Side-chain swaps in a minibinder against a Flavobacterium lipoprotein

The starting design was a helical minibinder of 91 residues that sat with its third and fifth helices against the target, a lipoprotein from Flavobacterium. All structures and binding effects here were computed, and are presumably fair estimates rather than measurements.

Target sequence: MKKTISIIATILILHSCSNDQEKIITGTLNPNFVSIINFQTASDIEIYKFIERIDSSAVKLNDTELKASSKFYHNLLKHKLIRFPSFNLKLKDNSEILIFIDKNHYRKIEKYDYSGSDTEYKVNIKLRYKEIEKDILLCDSILEMDIKKLK

Starting design: MDLRDLINEEMREFKDEVRQNDYTPDEIMELAKEYLRDLLSKVDSSGIGLVMQFMFKAASQAIKANFPAEYDGGGGSFDLRIFIFLFDILE

The predicted pose of the binder on its target:
């Protein structure tokens, strides 16, 4: 059986790895935007109660928006991202994206990620990320940070 | 007027009322529930989830904007509080 691992199987493995290359994006930190509930310090019981409540509401009401929200949080659980910090970037076209990041990398951003910081600082971030699921973006590394103090 | 226009109008009124008053966080949450009740009275069952999501975001943003130290220091606990408080209306 081991000798039956063919070039095709090897190609598929390499193809899968290479096709998931991380993307690079530049944006401005938006500390005032709220896109999701932050569970970073939530207990397991609080997370469980939230998930149970949004699931039951989505099913009971047969509601498309609540089902999409339920699926999003279940995907965060699946990938063990539910407790990860996250932050919002404003892109050049004024659209917003949400980026998940581990706590160690977040330490570089944390100082500036508070309400109203954009009156004191303009924080431009260039980062490498990958799309774990649709709409779930995980930062792999921060490539550049440009902090401009305003006034 | 379509559902998104109705919601956007109510969220604008909610934001203006919060901005023009010295409400505490608890008063903002109660106000959000009042606006939520009003919106829910004007939509059929297909609009409930959209209304809940918009009202949650508006309440969260209002508390973040007016009580940034308390909101940012809570590590997400405020958003969980708002979620539970607003979703209780569906019970």
């Amino acid at each position: 059986m081991k000798k039956t691992i063919s070039i095709i199987a090897t190609i598929l493995i390499l193809h899968s790895c290479s096709n998931d290359q991380e993307k690079i994006i530049t944006g401005t930190l938006n500390p005032n935007f709220v896109s999701i509930i932050n569970f970073q310090t939530a207990s397991d019981i609080e997370i469980y109660k939230f998930i149970e409540r949004i699931d039951s509401s989505a099913v009971k009401l047969n509601d498309t928006e609540l089902k999409a929200s339920s699926k999003f949080y279940h995907n965060l659980l699946k990938h063990k991202l539910i407790r990860f910090p996250s932050f919002n970037l404003k892109l050049k076209d004024n659209s917003e994206i949400l980026i998940f990041i581990d706590k160690n990398h977040y330490r570089k951003i944390e100082k500036y990620d508070y309400s109203g910081s954009d009156t004191e600082y303009k924080v431009n971030i260039k980062l490498r990320y990958k799309e774990i699921e649709k709409d779930i973006l995980l930062c792999d590394s921060i490539l550049e940070m440009d902090i401009k103090k305003l006034k | 007027m379509d559902l998104r226009d109705l919601i956007n109008e109510e969220m604008r009124e909610f934001k203006d009322e919060v901005r023009q008053n010295d409400y505490t966080p608890d008063e903002i949450m109660e106000l959000a529930k009042e606006y939520l009740r009003d919106l829910l009275s004007k939509v059929d069952s297909s609009g409930i989830g959209l209304v809940m999501q918009f009202m949650f975001k508006a309440a969260s943003q209002a508390i973040k904007a007016n009580f940034p130290a308390e909101y940012d220091g809570g590590g997400g606990s405020f958003d969980l509080r708002i979620f539970i408080f607003l979703f209780d209306i569906l019970e």

On binder helix 3, I48 and L50 lay against target L61 and E65, while F56 and Q61 met a target loop at I37 and V34. On helix 5, L80 and F83 shared a hydrophobic patch that included target I37 and F50, and F87 reached target L66. The terminal E91 formed a salt bridge with target R53. Residues below belong to the binder unless assigned to the target.

In trial 1, F87->L/L90->I scored far above the starting design. On helix 5, L87 kept the contact with target L66 and rested against target R53 in place of a backbone hydrogen bond. I90 settled onto target L61, which L90 had only grazed. Elsewhere, F83 shifted from target R53 to I54, F56 reached target I36, and Q61 hydrogen-bonded to the backbone of target N32. The new aliphatic pair may have seated both helices better, though neither swap was tested alone. This variant became the working design.

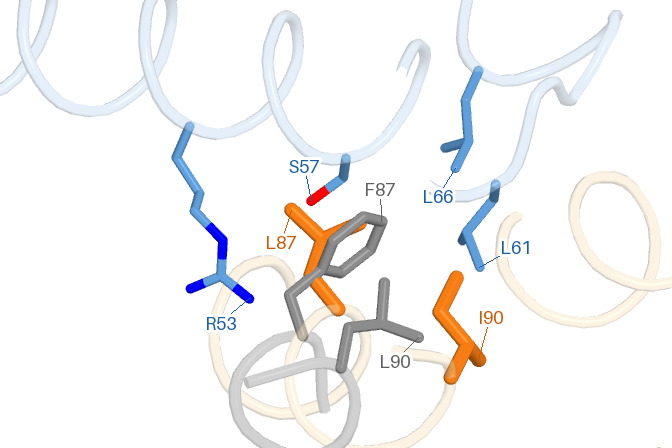
F87->L/L90->I, with old side chains in gray, new ones in orange, and target R53, S57, L61 and L66 in blue. Each close-up shows one of several predicted models, with close polar atoms joined by dashes; only those that persist from model to model count as bonds in the text.

Trial 2, S45->T/S60->P, gave a far poorer predicted binder. Both serines lay in helix 3, where they had merely brushed target D63 and V34, respectively. The variant could not be placed reliably. Proline lacks the amide hydrogen that a helix needs and may have distorted this one, but its effect was not separated from that of threonine.

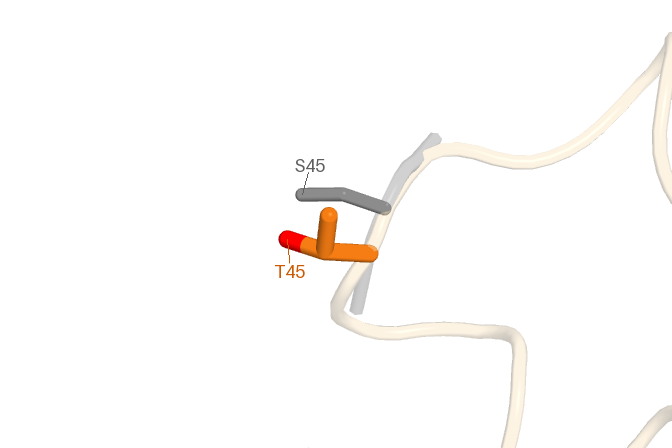
S45->T, with the variant laid onto the earlier design's pose and no target residue near enough to draw.

The swaps of trial 3, G74->T/I90->Y, were predicted to diminish binding sharply. T74, in a loop, gained a backbone hydrogen bond to target T41, and Y90 gained one to target K60 while staying on target L61. However, L80 lost target I37 and L87 lost target L66. Added hydrogen bonds apparently did not compensate for looser hydrophobic packing.

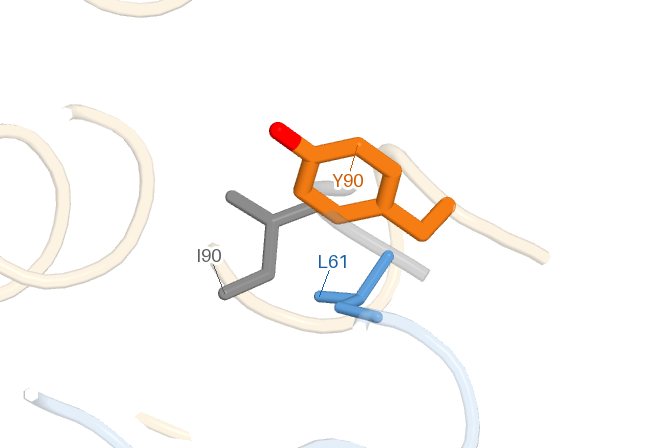
I90->Y beside target L61, with the old binder laid onto the new pose.

In trial 4, E91->Q scored below the working design. Glutamine preserved the hydrogen bond and packing with target S57 but, being neutral, gave up the salt bridge to target R53. I84 gained target F50 and L87 lost target L66. Since the two side chains are nearly the same size, the missing charge was the likeliest cause.

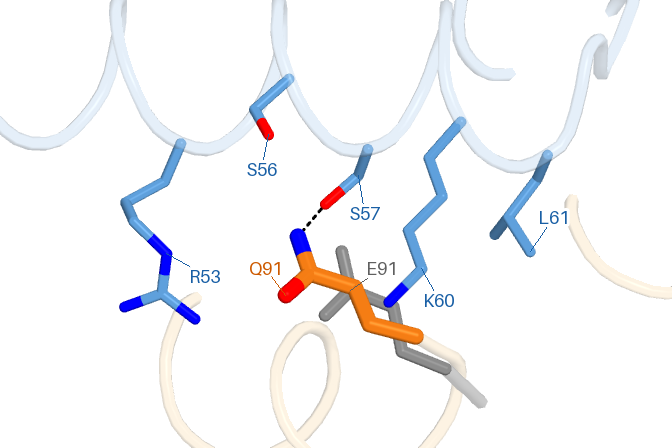
E91->Q among target R53, S56, S57, K60 and L61.

Trial 5 introduced L87->G and scored far below the working design. Leucine had lain against target R53 and L66, and with glycine no dependable binding arrangement emerged. Glycine both removes the side chain and makes a helix more flexible, and either effect could have contributed.

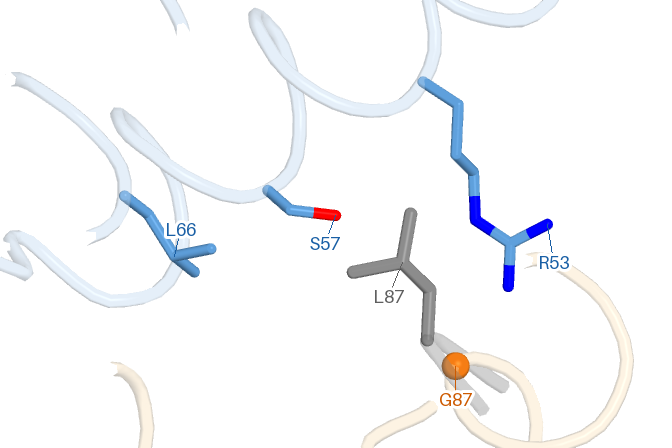
L87->G with target R53, S57 and L66.

With G76->S, trial 6 produced a better predicted binder. G76, early in helix 5, had only skimmed target N38 and T41, and serine likewise made just marginal contact with target T41. The contacts therefore did not explain the gain, although replacing a flexible glycine might have steadied the helix. S76 was carried forward.

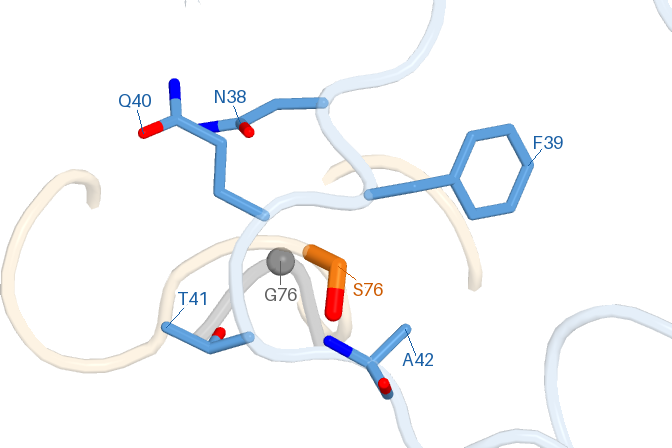
G76->S beside target N38, F39, Q40, T41 and A42.

In trial 7, Q53->N/K64->R was predicted to boost binding. On helix 3, the shorter N53 kept a hydrogen bond to target S69 and added one to target E65. Whereas K64 had bonded to the backbone of target P31, R64 bonded to that of target I36 and lay against target V34. Arginine's flat, donor-rich tip plausibly suited this loop. K57 also gained target V34, and Y71 and S76 formed hydrogen bonds with target N38. Both swaps entered the working design.

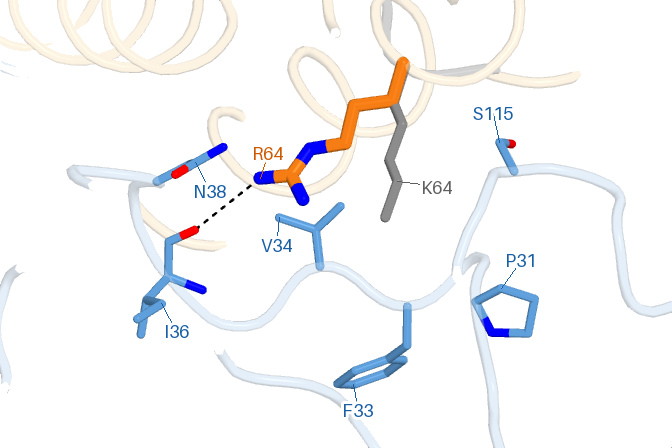
K64->R with target P31, F33, V34, I36, N38 and S115.

Trial 8, F56->L/D79->R, scored far below the new working design. F56 had covered target I36 and I37, while D79 had touched target I37 and hydrogen-bonded to the backbone of target N38. The variant's position on the target was uncertain. Losing the ring, reversing the charge, or both may have disrupted the fit to this loop.

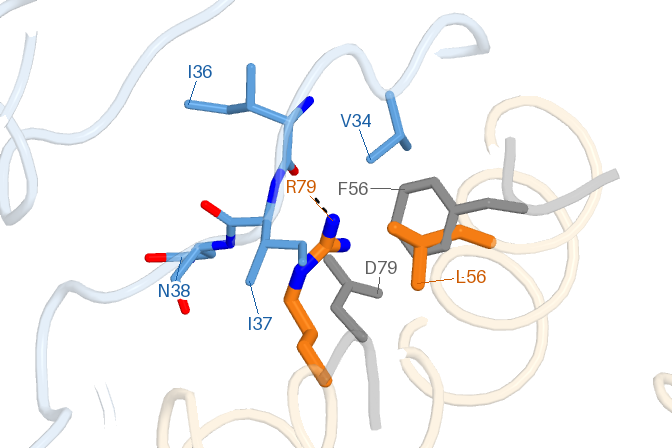
F56->L/D79->R near target V34, I36, I37 and N38.

The pair in trial 9, L50->F/L80->E, made a much poorer predicted binder. Position 50 stayed against target E65. E80 still touched target F39 and F50, but left target I37 and brought a negative charge close to target E46. N53 also lost both hydrogen bonds. A carboxylate in a hydrophobic patch beside another acid was a plausible liability, though the swaps were not separated.

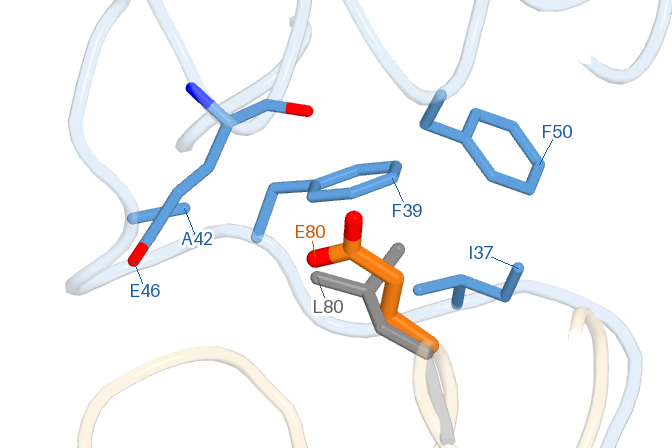
L80->E with target I37, F39, A42, E46 and F50.

In trial 10, L80->M was predicted to diminish binding greatly. Methionine kept target F39 and F50 but traded target I37 for E46. On helix 3, R64 gained bonds to target P31 and D113, while N53, F56 and K57 lost target S69, I36 and V34, respectively. Hydrophobicity alone seemed insufficient at position 80, where the longer, unbranched chain may have shifted the binder.

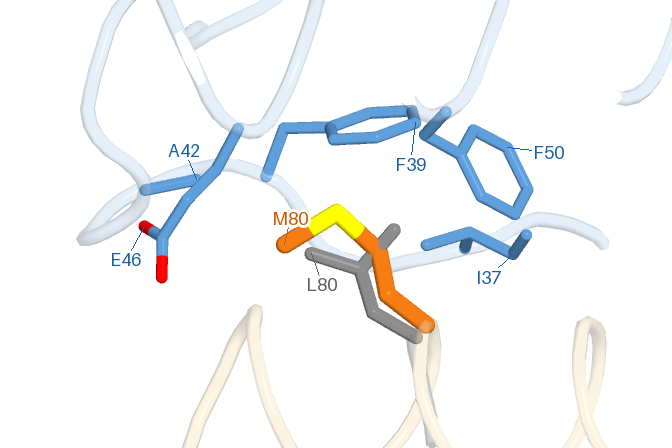
L80->M among target I37, F39, A42, E46 and F50.

Trial 11 tested D79->T/E91->W, which scored far below the working design. T79 reproduced the aspartate's contacts with target I37 and N38. W91 spread over target S56, S57 and K60 but could not form the salt bridge to target R53, and N53 lost its hydrogen bonds. This agreed with trial 4 on the value of an acid at position 91, although T79 may have shared in the cost.

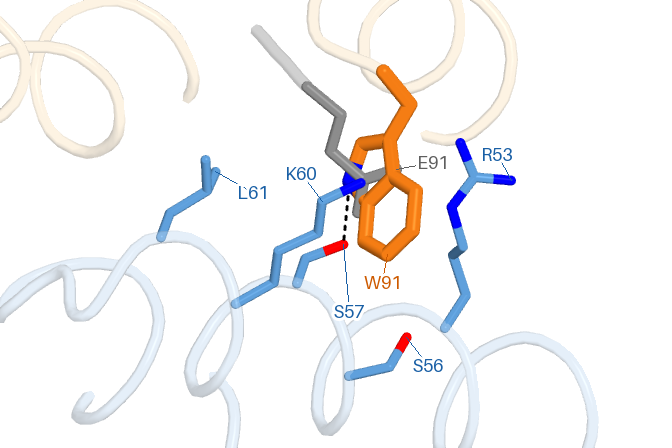
E91->W with target R53, S56, S57, K60 and L61.

In trial 12, N8->E/L80->I scored about level with the working design and was not adopted. Position 8, on helix 1, had no stable target contact in either form. I80 retained target F39 but not I37 or F50, while S76 gained a hydrogen bond to the backbone of target A42. Losing target I37 was thus unlikely to explain trials 9 and 10 by itself. A branched aliphatic side chain that stayed clear of target E46 may have mattered more.

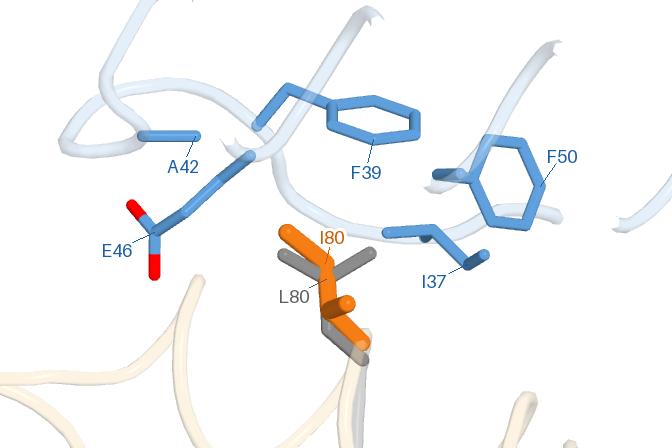
L80->I near target I37, F39, A42, E46 and F50.

Trial 13, D88->P/E91->M, yielded a far poorer predicted binder. Both acids had formed salt bridges with target R53. P88 made no lasting contact, and M91 lay against target S57, K60 and L61 without polar bonds. R64 also lost target V34 and I36. The removal of charge pairing and a proline in helix 5 were both credible causes.

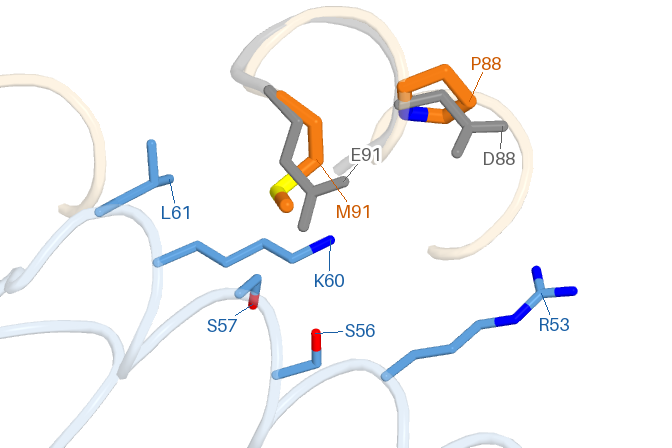
D88->P/E91->M with target R53, S56, S57, K60 and L61.

In trial 14, F83->L/L87->Y was predicted to diminish binding severely. F83 had nestled among target I37, F50 and I54, with L87 one helical turn away against target R53 and L66. No trustworthy placement was obtained for the variant. Leucine may have underfilled the first site or tyrosine crowded the second, where the starting design had also carried a ring.

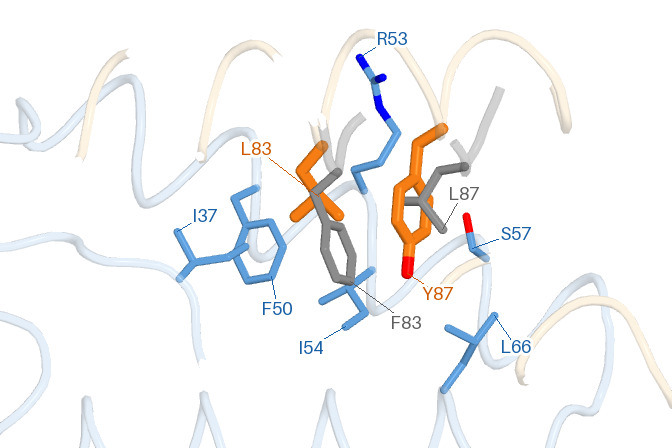
F83->L/L87->Y with target I37, F50, R53, I54, S57 and L66.

Trial 15 made the reversion R64->K and scored below the working design. Lysine returned to the backbone of target P31 and formed a backbone hydrogen bond to target S115, giving up target V34 and I36. Y71 lost its bond to target N38. Because N53 remained, this comparison isolated a predicted benefit of arginine that positive charge alone did not supply.

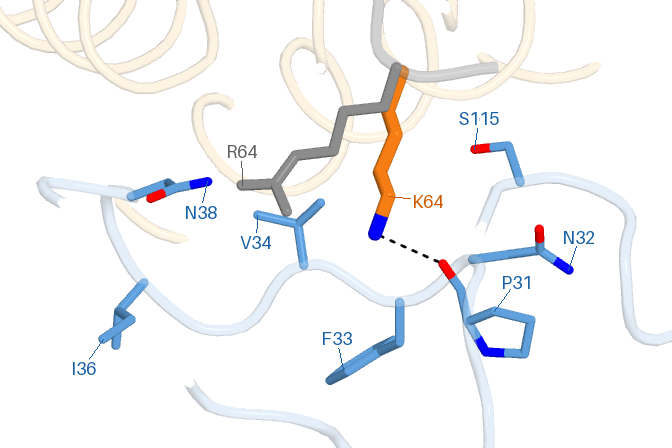
R64->K with target P31, N32, F33, V34, I36, N38 and S115.

With D79->K, trial 16 gave a much poorer predicted binder. Lysine stayed on target I37, but its hydrogen bond went to the backbone of target I36 instead of N38. L50, N53 and K57 lost target E65, S69 and V34, respectively. A long, positive side chain may have altered how the binder sat on the loop, a reading also consistent with R79 in trial 8.

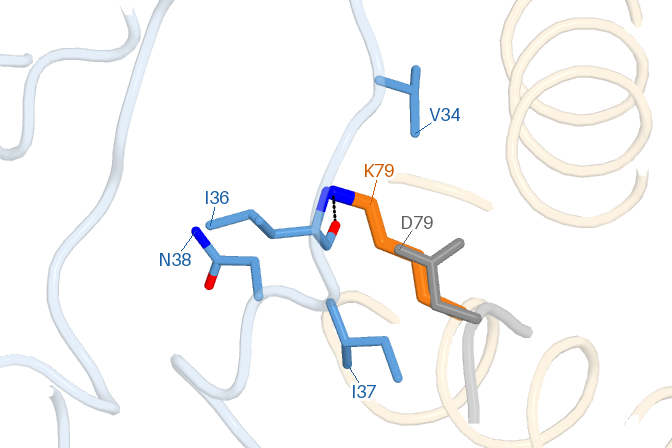
D79->K beside target V34, I36, I37 and N38.

In trial 17, R64->M/D88->S scored far below the working design. M64 moved from target V34 and I36 to target N32 and S115, and S88 scarcely reached target R53, ending that salt bridge. N53, K57 and Y71 also lost contacts. Each swap removed a polar interaction, so either could have contributed.

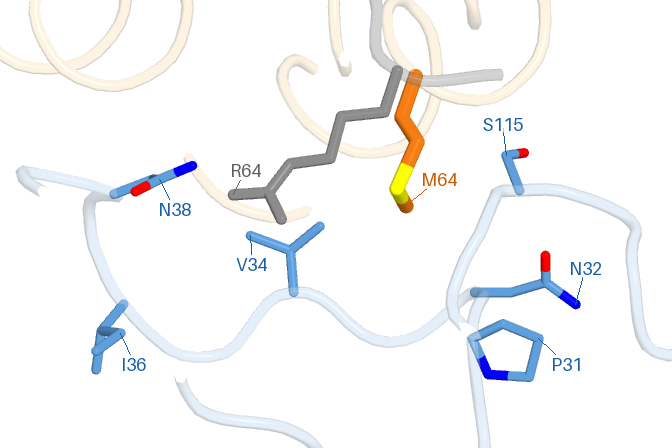
R64->M with target P31, N32, V34, I36, N38 and S115.

The best design overall was the one from trial 7, carrying Q53->N/K64->R/G76->S/F87->L/L90->I. It scored far above the starting design, and its interface was predicted with confidence.

Final design: MDLRDLINEEMREFKDEVRQNDYTPDEIMELAKEYLRDLLSKVDSSGIGLVMNFMFKAASQAIRANFPAEYDGGGSSFDLRIFIFLLDIIE

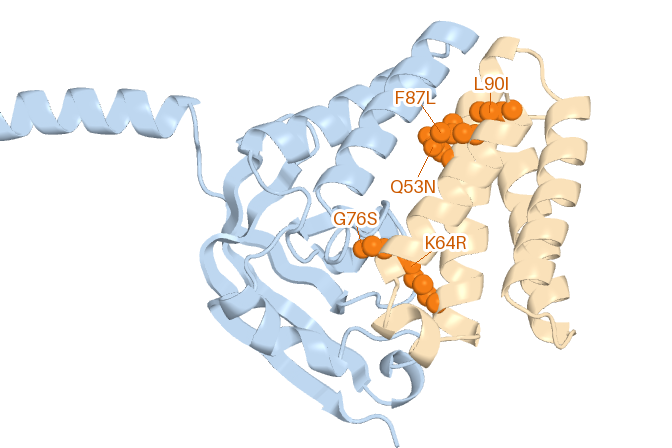
The whole final complex, with the target pale blue, the binder pale orange, and side chains that differ from the start as orange spheres.

The predictions favored a hydrophobic center of well-matched shapes. Aromatic F56 lay on target I36 and I37, and F83 on target I37, F50 and I54, though neither was varied alone. Position 80 suited leucine, or apparently isoleucine, against target F39. L87 against target R53 and L66, with I90 against target L61, extended this surface.

Around that center, the predictions favored acids at 88 and 91 facing target R53, arginine at 64 against target V34 and I36, and aspartate at 79 by the backbone of target N38. Serine was preferred to glycine at 76, and in the final model it hydrogen-bonded to target N38, Q40 and T41. N53 linked target E65 and S69, although its own effect was not isolated. The changes to avoid, by these predictions, were glycine at 87, methionine at 80, lysine at 79 and loss of the acid at 91. Paired swaps also cautioned against proline in the contacting helices, tyrosine at 87 or 90, and a negative charge beside target E46.